Designing a minibinder against a VapC family toxin

The target is a VapC family toxin from a type II toxin-antitoxin system of a Chloroflexota bacterium. Its binding site combines an exposed strand edge with a neighboring patch of helix and loop.

Target sequence, which may be one domain of the protein: MSDSLHRISVDTNVVSAIVRENEYGASYLQLLDGFTPALTYFVRGELAAARWNRPRQTRLDALLAEYRYLPDPNERTIEAFVRVTAAATSLGFGAAIGTDLWILAQTNALGLPLMSHDSNAIRTAERAGIAYFTLNRRALAQIEQDRAALT

Starting binder, 63 residues long: MVKRERDLTPEERKAVEEAAKKYPGAKYFIIKDENGKPVSVVPADSELVMGNVPNVIQVEVEE

Modelled complex:
Amino acid sequence: MSDSLHRISVDTNVVSAIVRENEYGASYLQLLDGFTPALTYFVRGELAAARWNRPRQTRLDALLAEYRYLPDPNERTIEAFVRVTAAATSLGFGAAIGTDLWILAQTNALGLPLMSHDSNAIRTAERAGIAYFTLNRRALAQIEQDRAALT
Amino acid sequence: MVKRERDLTPEERKAVEEAAKKYPGAKYFIIKDENGKPVSVVPADSELVMGNVPNVIQVEVEE
Repeated sequence: MSDSLHRISVDTNVVSAIVRENEYGASYLQLLDGFTPALTYFVRGELAAARWNRPRQTRLDALLAEYRYLPDPNERTIEAFVRVTAAATSLGFGAAIGTDLWILAQTNALGLPLMSHDSNAIRTAERAGIAYFTLNRRALAQIEQDRAALT
Repeated sequence: MVKRERDLTPEERKAVEEAAKKYPGAKYFIIKDENGKPVSVVPADSELVMGNVPNVIQVEVEE
């Protein structure tokens, strides 16, 4: 067994919360200390495309110096994308969930948990059997409704 | 599953002690891999929501 902390796939919105220092940022940073934070190919793209002011860019660079890059997407990512898309469709999310499907797919393909603040990504993770962590309490209420609708 | 501190294995206790040095508290979640090895410990007294995590133990430690 490796003696490193368990890897966790960190969604763009969590990185953003930390970089922007919003009301959840410090708490997400604390929670990530229990894991080895890692970035999907797709989150890396979103962070690279975003425009950050100078203080935020400095904080982002410091975070990225410590984060791991996950292996590139492959055929298992496509297989996971099919499963994740089915979960999103069952919740009524068409194309509107967008790039989150690929983030979820790479996370699922690698067997990793997801840390995310987006309630729709968390609802999709729940339905798809992806382990997840969030400080977004709205997601809990939504998941309870999603579960009740299945019965 | 909820365990008391006295019921922890030596490996679980070491993991909780390390987490408690950084984030002192009374409650933690221990996340284990498929072989039962502790791989992460997070504070349970945050407003944390989690799901689909297969091997999680909640631990209360002496104040």

The binder's fourth strand pairs with target Y132 and T134, while nearby side chains meet target L31, F35 and F133. None of these binders has been made or tested, so all structures and binding effects are predictions. Each variant changes the best design so far and is compared with it.

1. What do I31T, E47L and V49I do to the starting binder? The predicted effect is strongly negative. Originally, I31 in the second strand rests against target F35 and F133, loop residue E47 only grazes the target, and V49 pairs its backbone with target T134. The variant has no reliable bound structure. Putting polar threonine against two aromatic rings may hurt, but the three changes cannot be separated.

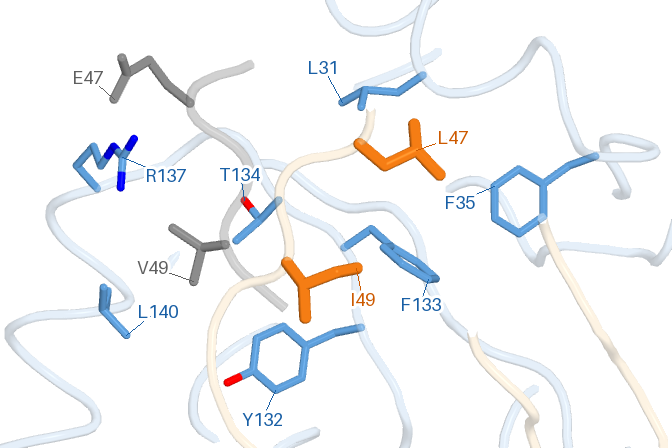
V49I and E47L near target F133, T134, R137 and L140, with old side chains in gray, new ones in orange and target residues in blue. Only one of the repeated predictions is pictured each time, with dashes for its possible hydrogen bonds; the description keeps to bonds found in a majority of the models.

2. How does E47N fare alone? It is predicted to bind better. Where glutamate skims the surface, the shorter, neutral asparagine settles against target L135 and R137. Binder V42 and P43 gain contacts with target L31 and Q30, and binder D45 gains a hydrogen bond to target S27, although binder S40 loses its packing on target F35. The loop seems to seat more closely, and E47N is carried forward.

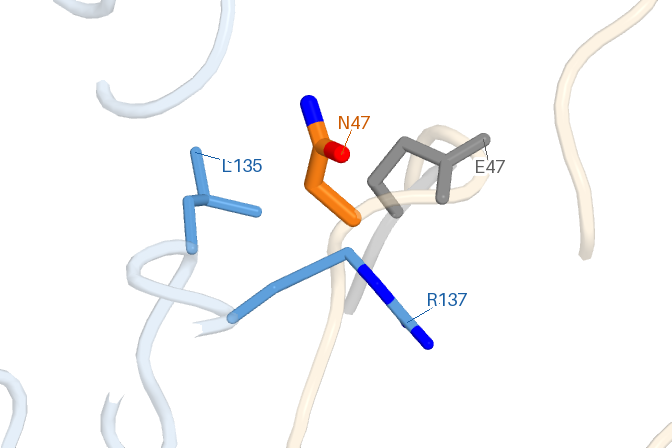
E47N beside target L135 and R137.

3. What happens with Y23V, K37Y and V42Y? Predicted affinity decreases sharply. Beforehand, loop residue Y23 lies against target Q30 and D33, V42 in the third strand meets target L31 and F35, and K37 has no lasting contact. The variant cannot be placed with confidence. Tyrosine may be too bulky at 42, or valine too short at 23, but neither is tried alone.

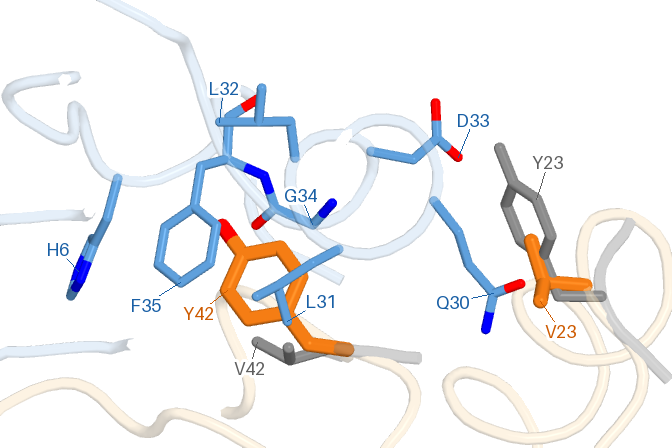
V42Y and Y23V laid onto the earlier design's pose, near target Q30, L31, D33 and F35.

4. What about the neighboring loop changes N47D and L48V? This variant is expected to be a stronger binder. D47 trades asparagine's packing for a salt bridge with target R137. The smaller V48 still touches target F133 and L135 but no longer reaches target L31. Pairing opposite charges is a plausible source of the gain, though the changes are not separated. Both are kept.

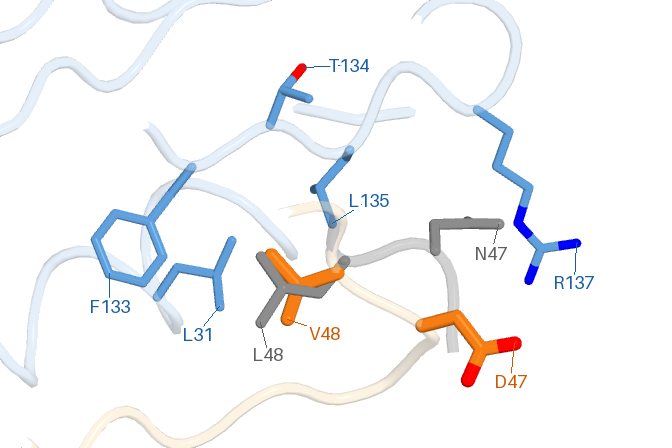
L48V and N47D with target L31, F133, L135 and R137.

5. How do G25T, V39I and P54I fare together? They are predicted to bind much worse. In the third strand, I39 rests on target H6, which valine only brushes. Loop positions 25 and 54 have no stable target contact before or after, yet binder P43 and D45 lose hydrogen bonds to target Q30 and S27. Glycine and proline have unusual backbone preferences, so replacing them may disturb the binder's own shape.

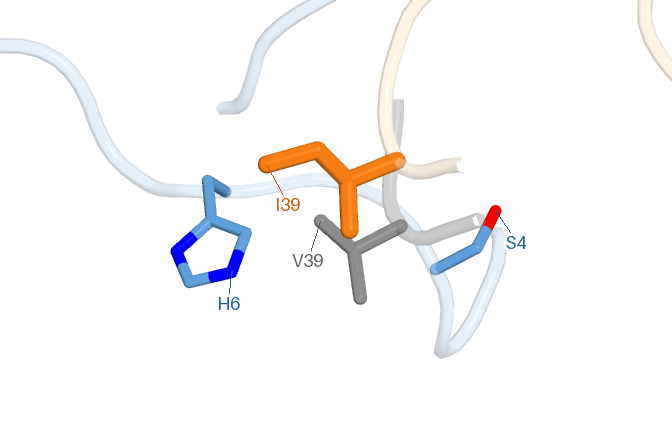
V39I near target S4 and H6.

6. What does V39I do by itself? The predicted effect is negative. Isoleucine again turns a glancing contact into packing on target H6, and binder V48 now reaches target L31, so the contacts do not explain the decline. The penalty is milder than in the previous variant, suggesting that G25T, P54I or both add a cost there.

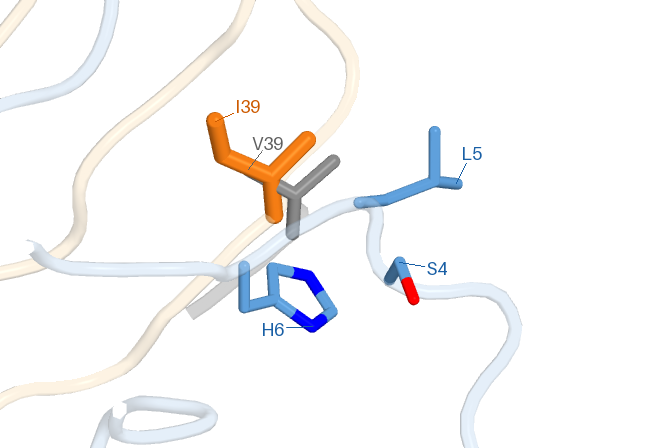
V39I with target S4, L5 and H6.

7. What if I31V accompanies V39I? The pair scores below the best design so far. I39 contacts target H6 as before, while V31 gives up isoleucine's packing on target F35 and F133 and only grazes the latter. Valine is one carbon smaller and may leave a gap beside the rings, but V39I is unfavorable already, so this pair cannot establish that.

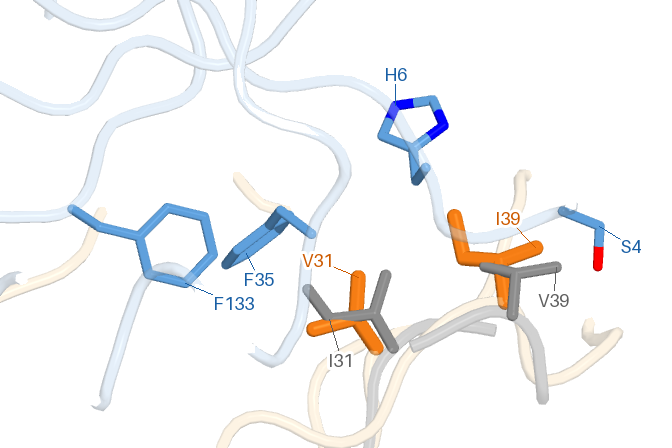
V39I and I31V near target H6, F35 and F133.

8. What comes of the loop changes D45L and V53P? The variant is expected to be a much weaker binder. Leucine cannot keep the hydrogen bond from D45 to target S27, and here it merely brushes target Q30. P53 loses valine's packing on target F133 and scarcely reaches target A131. Binder P43 also loses its backbone hydrogen bond to target Q30. Two parts of the interface loosen together, and either change could be responsible.

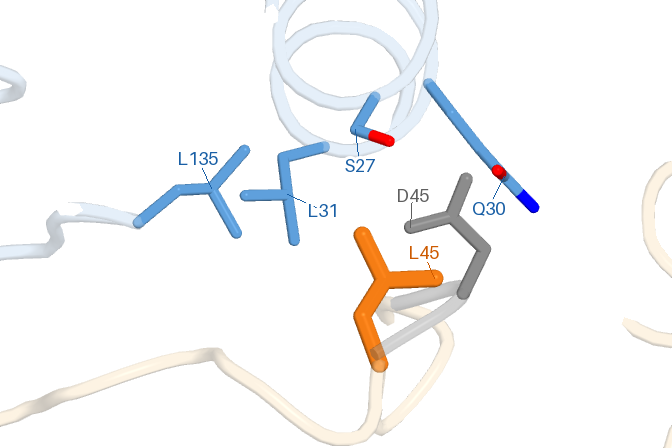
D45L among target S27, Q30, L31 and L135.

9. How does Y23N combine with I31V? Predicted affinity decreases. N23 keeps tyrosine's hydrogen bond to target D33 and adds one to target Q30, but stops packing on the aspartate. V31 again falls away from the target's aromatic rings. The salt bridge from binder K22 to target D33 disappears, as do the hydrogen bonds from binder P43 and D45. The new polar contact apparently does not cover these losses.

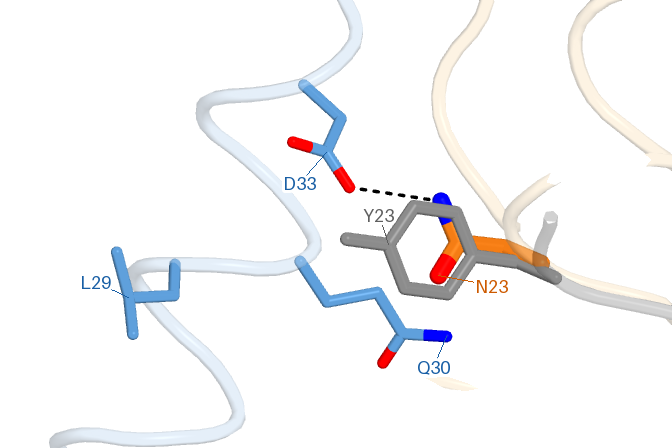
Y23N beside target L29, Q30 and D33.

10. What results from pairing V39I with V53P? The variant scores far below the best design so far. I39 leans on target H6, while P53 leaves target F133 and finds no stable partner. Binder P43 and D45 again lose their hydrogen bonds. The drop exceeds that of V39I alone, which points to an added cost from proline, perhaps because its rigid ring steers the loop away from the target.

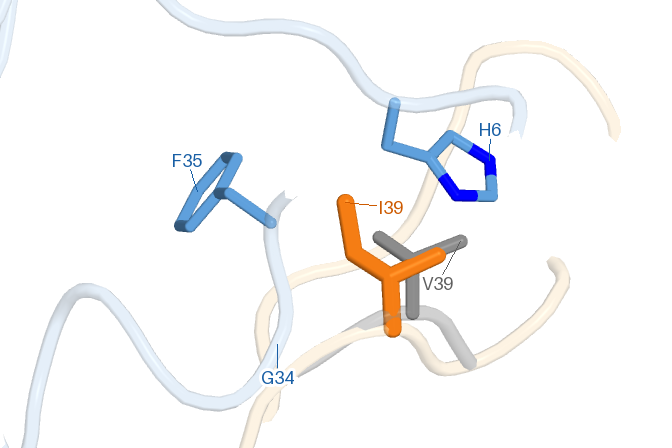
V39I with target H6, G34 and F35, the old binder laid onto the new pose.

11. What is the effect of I31V alone? It is predicted to bind worse. Isoleucine contacts both target F35 and F133, whereas valine makes only a faint contact with target L5. With the change isolated, the likely lesson is one of reach: valine is also hydrophobic and well suited to a strand, but seems too short to fill this space.

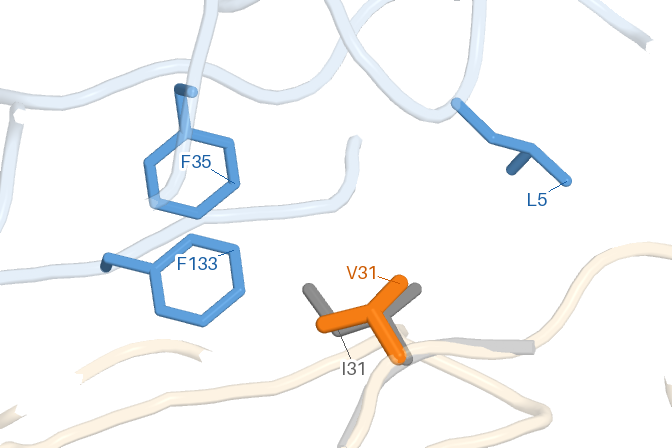
I31V near target L5, F35 and F133.

12. How do Y23F, V48A and G51T affect binding? The predicted effect is large and negative. F23 lacks tyrosine's hydroxyl and loses the hydrogen bond to target D33. A48 exchanges packing on target F133 and L135 for glancing contacts. In the fourth strand, T51 touches target F133 but loses glycine's backbone hydrogen bond to target Y132. The whole binder shifts, and its new contacts, including binder F29 against target F133, apparently fail to compensate. No single change can take the blame.

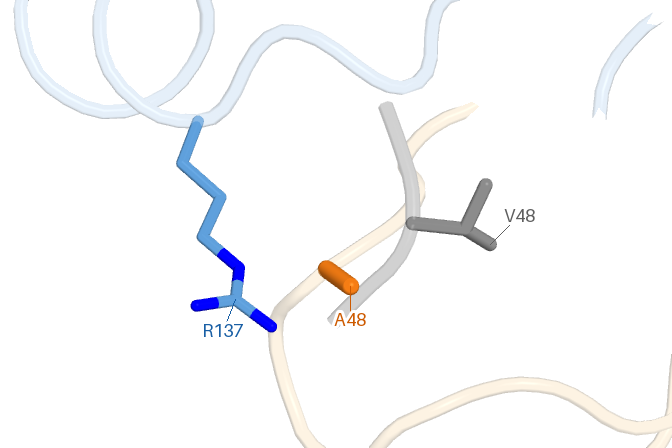
V48A with target R137, the old binder laid onto the new pose.

13. What happens when A44S, V48S and V53S put serine at three loop positions? Predicted affinity decreases steeply. A44 barely meets the target to begin with, but V48 covers target F133 and L135, and V53 also touches target F133. No dependable bound arrangement emerges for the variant. Small, polar serines are probably poor replacements for the valines on this hydrophobic surface.

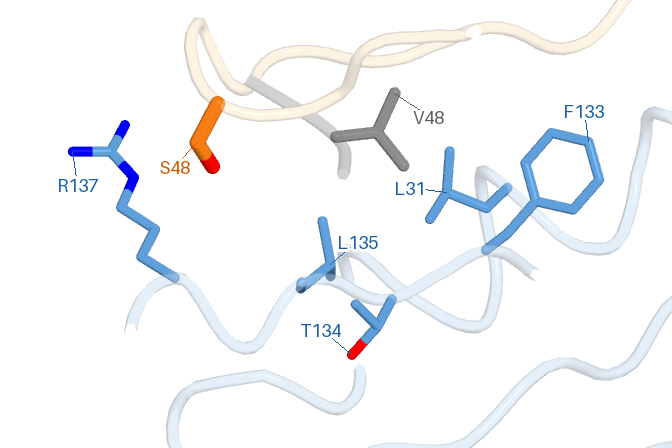
V48S laid onto the earlier design's pose, near target L31, F133 and L135.

14. How does Y23N fare alongside D7E? This combination is expected to be a weaker binder. Loop position 7 has no persistent target contact with either side chain. N23 hydrogen bonds to target Q30 but loses tyrosine's contacts with target D33, and binder P43 and D45 lose their hydrogen bonds to the same target helix. That makes Y23N the more visible suspect, although an indirect effect of D7E remains possible.

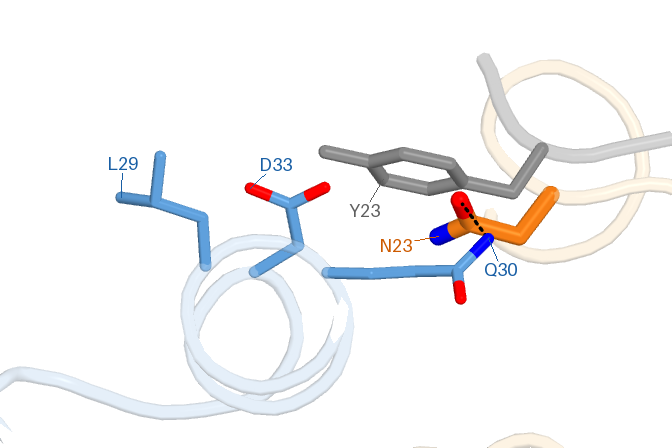
Y23N with target L29, Q30 and D33.

15. What do E18N and G51D do? The variant is predicted to bind far worse. E18, in the binder's helix, makes no lasting target contact, whereas G51 pairs with the backbone of target Y132. The variant's placement is too uncertain to read contacts from. As with G51T, adding a side chain may interfere with strand pairing, though both substitutions come with other changes.

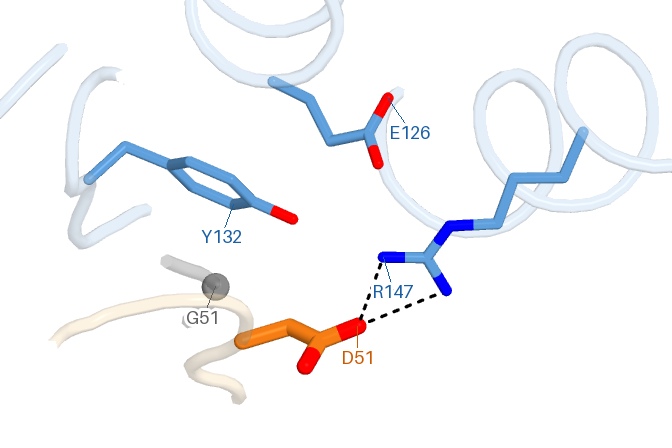
G51D near target E126, Y132 and R147.

16. What does N52G do alone? Its predicted effect is strongly negative. Just beyond the fourth strand, N52 hydrogen bonds to the backbone of target A125, E126 and I130 and nestles against target G129, I130 and A131. With glycine, no convincing complex is predicted. The asparagine amide probably anchors the end of the paired strand, and glycine both removes that anchor and adds flexibility.

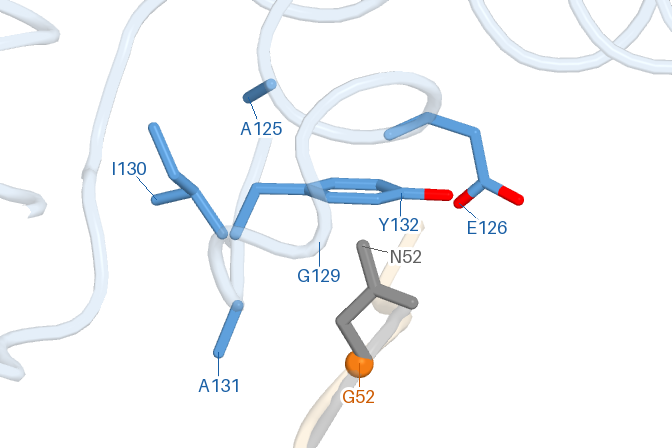
N52G among target A125, E126, G129, I130 and A131.

17. What happens when Y23N, D45L and V48L come together? Predicted affinity increases. N23 keeps tyrosine's hydrogen bond to target D33 and adds bonds to the side chain and backbone of target Q30. L45 gives up the hydrogen bond to target S27 but lies against target S27, L31 and L135. L48 keeps target F133 and reaches target L31 in place of L135. Broader hydrophobic packing may outweigh the lost salt bridge from binder K22 and hydrogen bond from binder P43. Y23N and D45L both appear in earlier unfavorable variants, so their value may depend on their partners, but none of the three is isolated. All are kept.

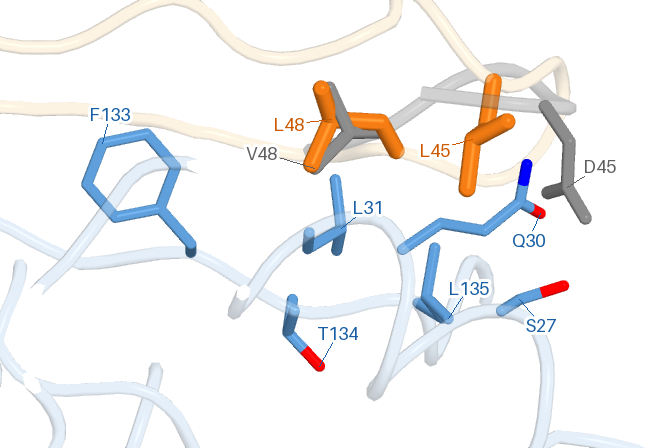
V48L and D45L with target S27, L31, F133 and L135.

Variant 17 is the best design overall and is predicted to bind far better than the start. Its net changes are Y23N, D45L and E47D, with position 48 back at its original leucine.

Final sequence: MVKRERDLTPEERKAVEEAAKKNPGAKYFIIKDENGKPVSVVPALSDLVMGNVPNVIQVEVEE

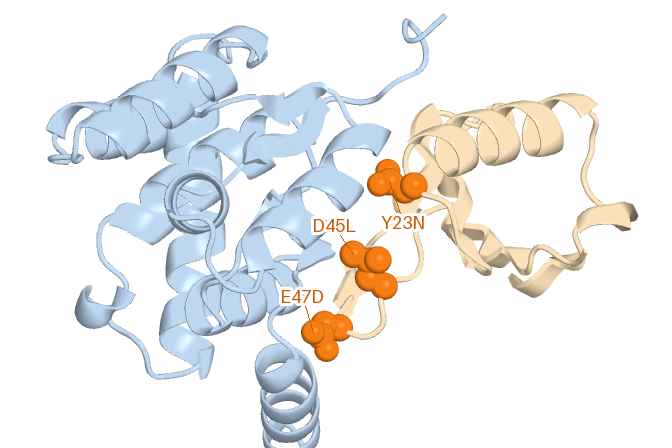
The whole final complex, with the target in pale blue, the binder in pale orange and the side chains that differ from the start as orange spheres.

The predictions favor a binder that pairs with the target's exposed strand. Binder V49 and G51 supply backbone hydrogen bonds to target T134 and Y132, and the amide of binder N52 grips the adjoining target backbone. Removing that asparagine is very costly by itself. Glycine looks safest at 51, although that evidence comes from combined changes.

They also favor well-fitted hydrophobic side chains over target L31, F35, F133 and L135. On the binder, that means isoleucine at 31, valine at 42 and 53, and leucine or valine at 48, with leucines at both 45 and 48 in the best combination. Around this patch, the preferred design places aspartate at 47 against target R137 and a hydrogen-bonding side chain at 23 beside target Q30 and D33.

The changes to avoid, by these predictions, are N52G, shortening binder I31 to valine, enlarging binder V39 to isoleucine and putting proline at 53. Combined variants also caution against alanine or serine at 48, serine at 53, a bulky ring at 42, and replacing the binder's loop residues G25 and P54 together, even though neither has a stable contact with the target.